# Editing a minibinder against a DUF177 domain-containing protein

The target was a DUF177 domain-containing protein from Alphaproteobacteria.

Target sequence: MYHLPLEFSRPLDVTRVPPQGSTEKISAEAEECAALAVRFGLPAIHGLTAELQVSRWRGEGLKIKGRFTLDLEQTCVVSLEIFRSTLTDTFESYFLPAKAAAGADEAAIEEGDAEPFENGIIDMGEVVAEAAALVLDPYPRKPGVTFADVVDTGASPDEPAQSNPFAELRRLKEGKG

Starting binder sequence: MSLRKRLRRAKREAKREARRRGVSPDATMRFLRPPDENTFRFVFVMPNDEVTIIDIRIPPDEQ

Backbone model:
Amino acid sequence: MYHLPLEFSRPLDVTRVPPQGSTEKISAEAEECAALAVRFGLPAIHGLTAELQVSRWRGEGLKIKGRFTLDLEQTCVVSLEIFRSTLTDTFESYFLPAKAAAGADEAAIEEGDAEPFENGIIDMGEVVAEAAALVLDPYPRKPGVTFADVVDTGASPDEPAQSNPFAELRRLKEGKG
Amino acid sequence: MSLRKRLRRAKREAKREARRRGVSPDATMRFLRPPDENTFRFVFVMPNDEVTIIDIRIPPDEQ
Repeated sequence: MYHLPLEFSRPLDVTRVPPQGSTEKISAEAEECAALAVRFGLPAIHGLTAELQVSRWRGEGLKIKGRFTLDLEQTCVVSLEIFRSTLTDTFESYFLPAKAAAGADEAAIEEGDAEPFENGIIDMGEVVAEAAALVLDPYPRKPGVTFADVVDTGASPDEPAQSNPFAELRRLKEGKG
Repeated sequence: MSLRKRLRRAKREAKREARRRGVSPDATMRFLRPPDENTFRFVFVMPNDEVTIIDIRIPPDEQ
């Protein structure tokens, strides 16, 4: 039996967050960057760093305000050249305990205004990885390159983005046994 | 609806769909690069390392 570990895991124990909040700085190591690149179908990730301001919110909930920088390589959809980019963005995320949700808290989770968390743990690495994935352009273009090809095949990207990236990781990590 | 709100709704729907397919509740869900602006893609990695990909379509709405 194999378990595919999370690529970039930084668990935060919610109960250990001080009443005044905390500032957390996280950075992916080289192996974590390589795994994230496979997860996102990118030629490479050279860095993912984030600063997170964590504060208590609505009693047992948390607010996380983050800023991250993603240093990556992408494949231009026009020229097929690999090019390097740096993406920076900020986000705010709101978390409520799943088991304690009632009334307005349950409604906030149902509406998608807050995310539930289990067992007093929020994984800051996953929070940042998700925020980074949201800013990835599904049709990246190297600056200065224009796409004149009007092949309209239903606006789908090339099929490599539809493959299961974890099937390749699992096959590579699969031992005989 | 904002992109992050759409993602949070997509996560809930992906978990419901995974359960309908019999994916173990111990599976871990990971958000992958979206294939397009209307679709959120998730992978569920089961304890035996089997994977299931689930796409959830939530187009943008007016705010």

All structures and effects on binding described here were predicted by a computer model, not measured.

## Trial 1: Leu32Phe and Val51Leu

With phenylalanine in place of Leu32 and leucine in place of Val51, predicted binding went down. The binder's loop residue Leu32 had rested against the target's Pro165 and Phe166, whereas the phenylalanine lay against target Arg39. Position 51 only grazed the target either way. Binder Arg30 and Val43 also lost touch with Phe166, so a looser hold on that region may explain the drop. Neither edit was kept.

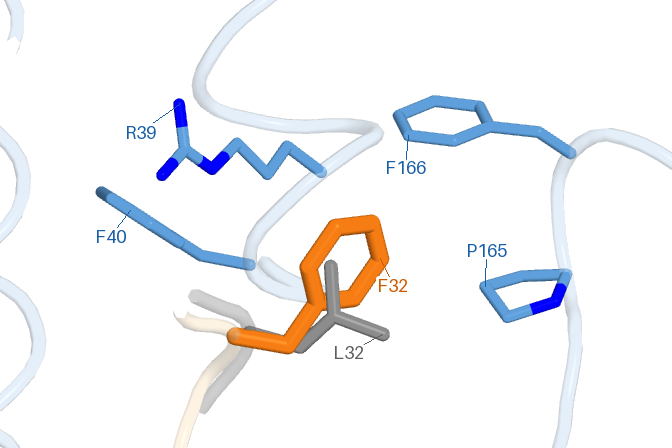
Leu32Phe near target Arg39, Phe40, Pro165 and Phe166, with the old side chain in gray, the new one in orange and target residues in blue. Only one of the repeated predictions is pictured each time, with dashes for its possible hydrogen bonds; some don't hold up in repeat predictions, and the text doesn't count them.

## Trial 2: Phe31Tyr and Asp49Glu

Tyrosine in place of Phe31, together with glutamate in place of Asp49, underperformed the parent sequence in predicted binding. On the binder's first strand, the tyrosine kept the backbone hydrogen bond to target Arg39 and the packing on Ala133 and Leu134, but lost Glu130. Asp49 had touched the target's Tyr2, His3, Leu4 and Arg170, while the longer glutamate engaged only His3. Either change could have been responsible, and both were dropped.

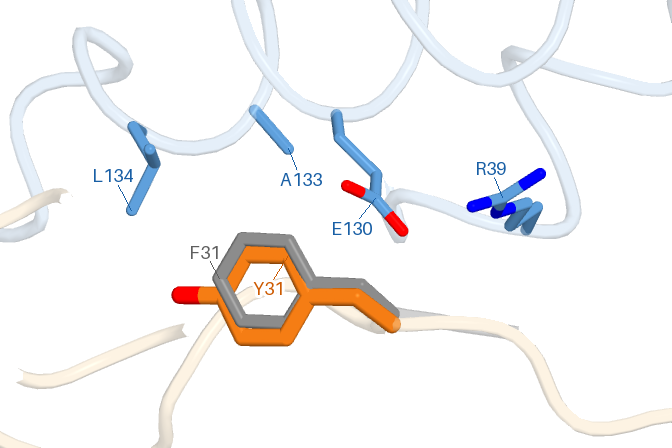
Phe31Tyr with target Arg39, Glu130, Ala133 and Leu134.

## Trial 3: Phe31Tyr and Ile53Leu

For tyrosine in place of Phe31 and leucine in place of Ile53, the model expected binding to fall sharply. This time the tyrosine preserved all of the phenylalanine's contacts, while position 53, on the binder's third strand, lost its contact with target Asn164. That seems too little to explain so large a fall. Tyrosine's hydroxyl might suit this largely nonpolar spot poorly, but it was never tested alone. The parent sequence stayed.

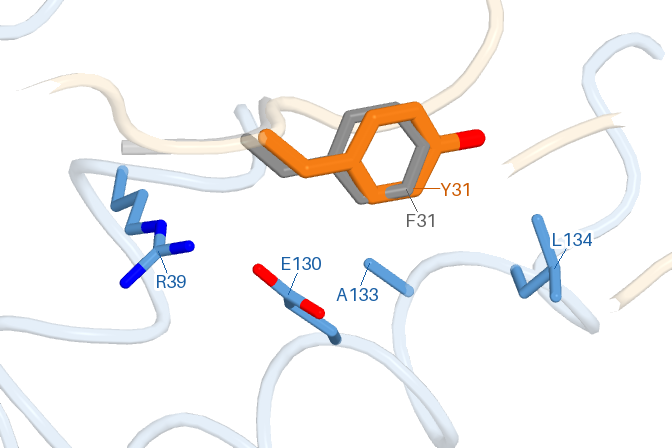
Phe31Tyr beside the target's Arg39, Glu130, Ala133 and Leu134.

## Trial 4: Arg12Tyr

When introduced into this binder, tyrosine in place of Arg12 had little effect on predicted binding. From the binder's first helix, the ring leaned on target Ile109 and Glu110 just as the arginine had. Nearby, binder Arg9 lost its salt bridge and hydrogen bond to target Glu111. Neither those links nor the charge at position 12 appeared essential, but the edit offered no gain and was set aside.

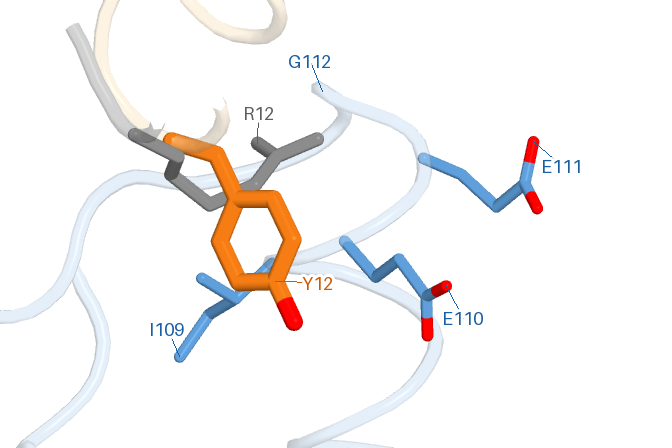
Arg12Tyr with target Ile109, Glu110, Glu111 and Gly112.

## Trial 5: Arg4Met

Here methionine in place of Arg4 was examined. Predicted binding to the target was enhanced by it. The arginine, early in the binder's first helix, had formed a salt bridge with target Asp89, hydrogen-bonded to the backbone of Thr90 and packed against Phe91. Methionine gave up the polar links, kept Phe91 and reached Ala131. A flexible hydrophobic side chain probably suited these nonpolar neighbors better than a charge that is costly to bury. The edit entered the parent sequence.

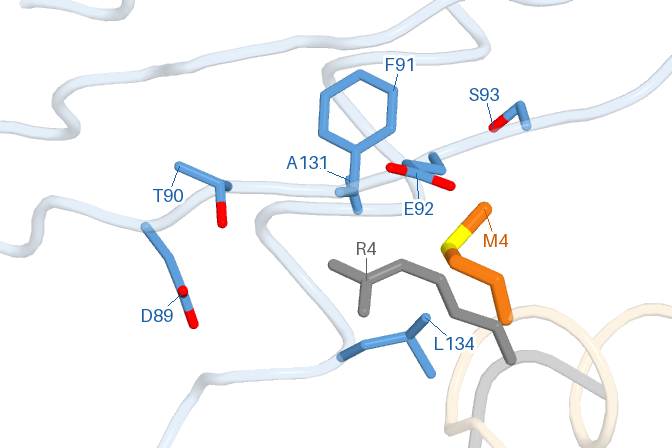
Arg4Met among target residues including Asp89, Thr90, Phe91, Ala131 and Leu134.

## Trial 6: Arg8Leu and Arg30Lys

With leucine in place of Arg8 and lysine in place of Arg30, predicted binding stayed about where it was. The leucine still lay along target Gly112, Ala114 and Glu115, though it could not hydrogen-bond to the Gly112 backbone. On the binder's first strand, lysine gave up the arginine's contacts with target Leu4 and Leu6 but retained the salt bridge to Glu7. That charge pair may have been what counted most at position 30. Neither edit was carried forward.

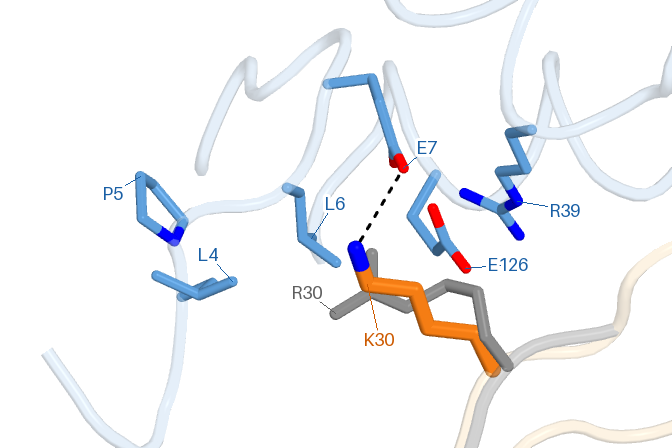
Arg30Lys with target Leu4, Pro5, Leu6, Glu7 and Arg39.

## Trial 7: Leu7Phe and Thr28Ser

Phenylalanine in place of Leu7, paired with serine in place of Thr28, outperformed the parent sequence in predicted binding. The phenylalanine met the same residues as the leucine, Glu130 and Leu134 on a target helix, and its broad ring may have covered them more fully. The serine, on the binder's first strand, stayed against target Leu4 and added a hydrogen bond to its backbone. The credit could not be divided between the edits, and both joined the parent sequence.

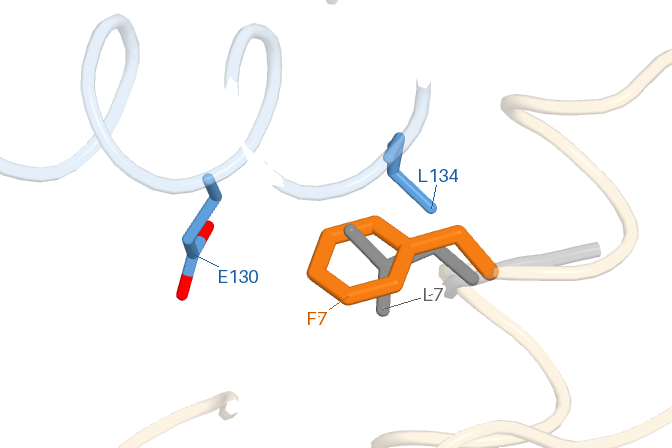
Leu7Phe with target Glu130 and Leu134.

## Trial 8: Arg33Lys

For lysine in place of Arg33, the model expected binding to hold. This binder loop residue had packed against the target's Phe40 and Leu136. Lysine kept Leu136, traded Phe40 for Pro138 and hydrogen-bonded to the backbone of Asp137. It looked like an even exchange between long, positively charged side chains, and the arginine stayed.

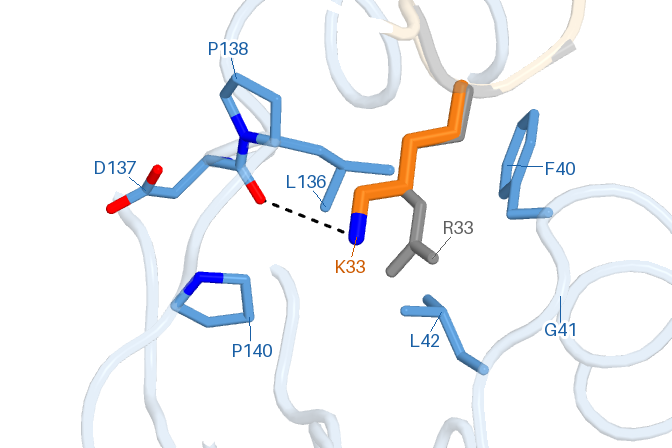
Arg33Lys near target Phe40, Leu136, Asp137 and Pro138.

## Trial 9: Arg8Ile and Arg9Gln

Introduced together, isoleucine in place of Arg8 and glutamine in place of Arg9 left predicted binding essentially unchanged. The isoleucine touched target Gly112 and Glu115 but lost Asp113, Ala114 and the hydrogen bond to Gly112. Glutamine reproduced the arginine's packing and backbone hydrogen bond at target Glu111. Acidic as this stretch of the target is, it did not seem to need these positive charges. The edits were not adopted.

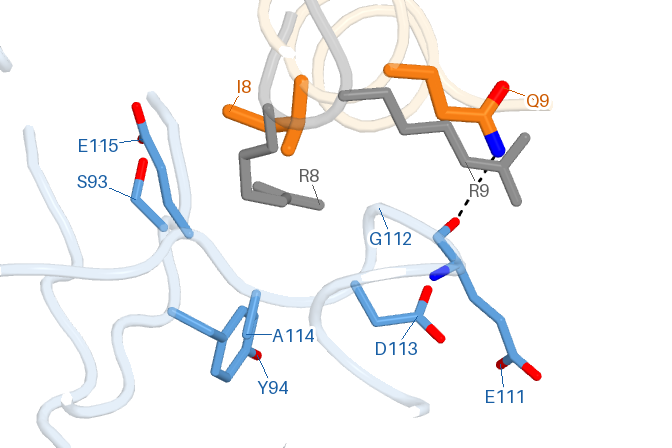
Arg8Ile and Arg9Gln along the target stretch from Glu111 to Glu115.

## Trial 10: Phe31Arg and Pro47Asp

This trial examined arginine in place of Phe31 and aspartate in place of Pro47. Predicted binding was greatly diminished. The arginine kept the phenylalanine's partners, and the aspartate settled against target Tyr2, which the proline had only brushed, so the contacts alone did not explain the loss. Burying a charge against target Ala133 and Leu134 could have been costly, as could removing a proline that shaped a binder loop. Both edits were discarded.

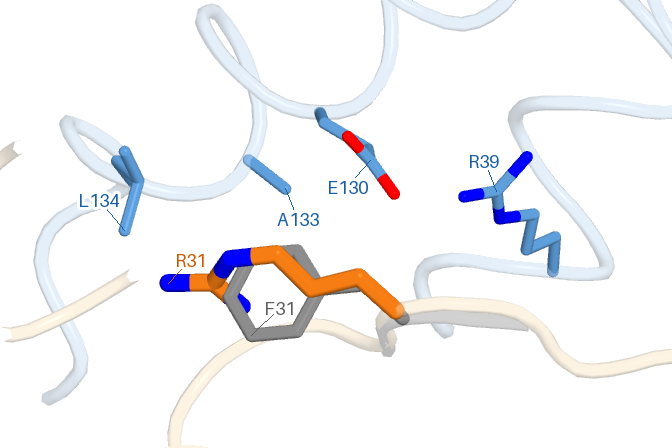
Phe31Arg with target Arg39, Glu130, Ala133 and Leu134.

## Trial 11: Arg30Trp

With tryptophan in place of Arg30, predicted binding went down steeply. The arginine had formed a salt bridge with target Glu7 and hydrogen bonds to the backbone of Leu4 and Pro5. Tryptophan lay against Leu4, Glu7 and Arg39 but made none of those polar links. Since lysine had been tolerated here in trial 6, the likeliest cause was the missing positive charge, perhaps compounded by the ring's bulk. Arg30 was retained.

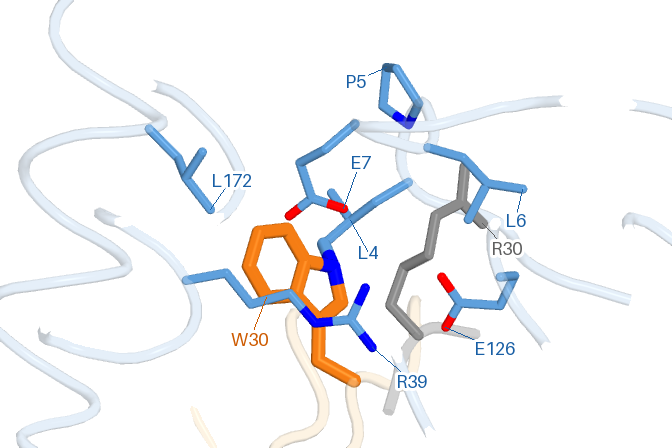
Arg30Trp with target Leu4, Pro5, Leu6, Glu7 and Arg39.

## Trial 12: Leu3Val and Phe31Leu

Valine in place of Leu3, combined with leucine in place of Phe31, roughly matched the parent sequence in predicted binding. The shorter valine hardly reached target Leu134, and binder Met4, which had come to rest on that residue, lost it too. Leucine at position 31 kept the contacts with target Arg39, Glu130, Ala133 and Leu134, suggesting that a nonpolar side chain could serve there without a ring. The parent sequence was left as it was.

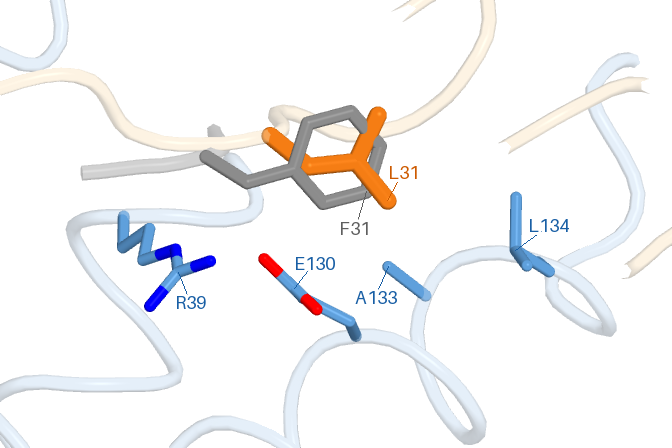
Phe31Leu with target Arg39, Glu130, Ala133 and Leu134.

## Trial 13: Arg9Met

For methionine in place of Arg9, the model expected binding to stay about level. The arginine had packed on target Glu111 and hydrogen-bonded to its backbone, whereas methionine only skimmed Glu111 and Gly112. Those contacts apparently contributed little, and the edit was not kept.

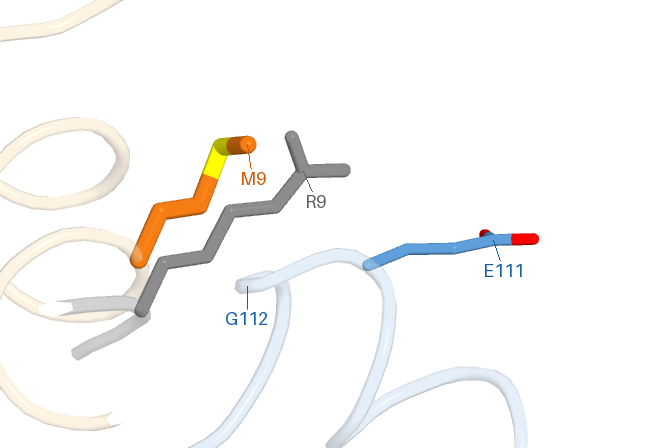
Arg9Met with target Glu111 and Gly112.

## Trial 14: Arg9Ser

When introduced into this binder, serine in place of Arg9 had no clear effect on predicted binding. It too lost the hydrogen bond and made only glancing contact with target Glu111 and Gly112. With glutamine, methionine and serine all tolerated, position 9 seemed indifferent to both size and charge. The arginine remained.

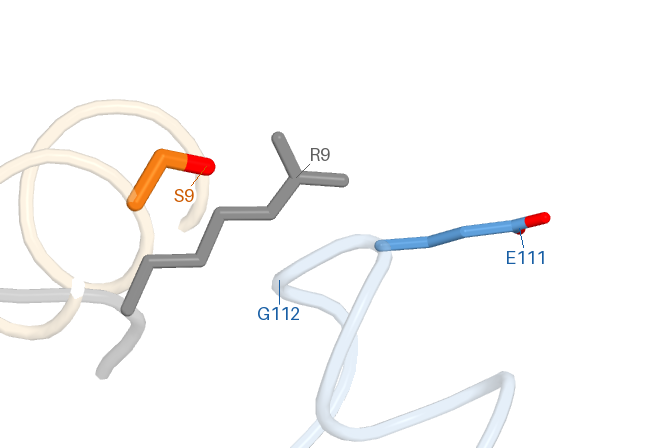
Arg9Ser with target Glu111 and Gly112.

## Trial 15: Arg8Glu and Arg33Tyr

Here glutamate in place of Arg8 and tyrosine in place of Arg33 were examined. Predicted binding was largely unaffected. The glutamate lost the hydrogen bond to target Gly112 but still packed on it and on Glu115, despite sharing the latter's negative charge. The tyrosine kept target Phe40 and swapped Leu136 for Pro165. Both positions appeared permissive, unless opposing effects canceled, and neither edit was taken up.

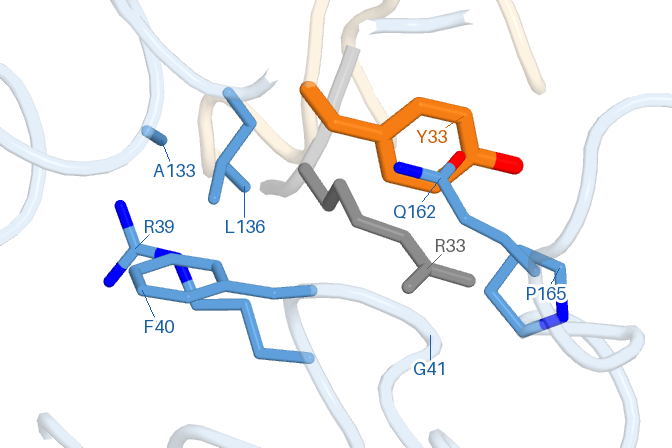
Arg33Tyr near target Phe40, Leu136 and Pro165.

## Trial 16: Phe7Ile

With isoleucine in place of Phe7, predicted binding went down. The ring had spanned target Glu130 and Leu134, while isoleucine reached only Leu134, and binder Met4 slipped off that residue as well. A smaller, branched side chain probably covered this helix less well. This supported a role for Phe7 without showing how much of the gain in trial 7 it had supplied. The phenylalanine stayed.

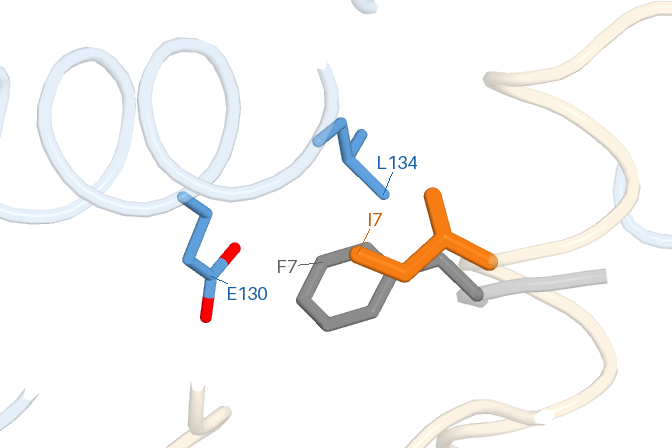
Phe7Ile with target Glu130 and Leu134.

## The final design

The best design carried methionine in place of Arg4, phenylalanine in place of Leu7 and serine in place of Thr28. Its predicted binding was far better than that of the starting binder, and the model was confident in its interface.

Final binder sequence: MSLMKRFRRAKREAKREARRRGVSPDASMRFLRPPDENTFRFVFVMPNDEVTIIDIRIPPDEQ

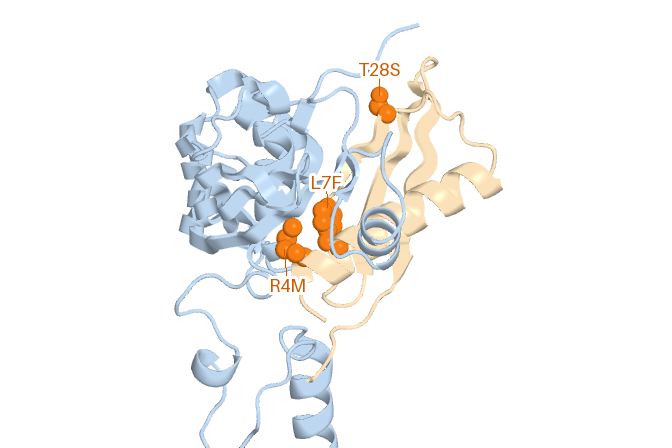
The final complex, with the target in pale blue, the binder in pale orange and the side chains changed from the start as orange spheres.

## What this target wants from a binder

The predictions favored hydrophobic cover around the target's Leu134, which binder Leu3, Met4, Phe7, Phe31 and Phe40 all touched in the final design. Methionine was preferred to arginine at position 4, and phenylalanine to isoleucine at position 7. Position 31, whose backbone bonded to target Arg39, accepted phenylalanine or leucine. Designs with tyrosine or arginine there fared worse, though each carried a second edit.

Near the target's N-terminus, the predictions favored a positive side chain at binder position 30, arginine or lysine, to pair with target Glu7. Serine at position 28, bonded to the backbone of target Leu4, belonged to an improving pair of edits. Binder positions 8, 9 and 12, facing the target's acidic stretch, tolerated varied side chains, as did loop position 33.

The predictions argued most directly against trading the charge at position 30 for a bulky ring and against shrinking Phe7 to isoleucine. More tentatively, they favored keeping position 31 nonpolar and leaving binder Leu32, Pro47, Asp49, Val51 and Ile53 alone, since each was changed only in a pair that lowered predicted binding.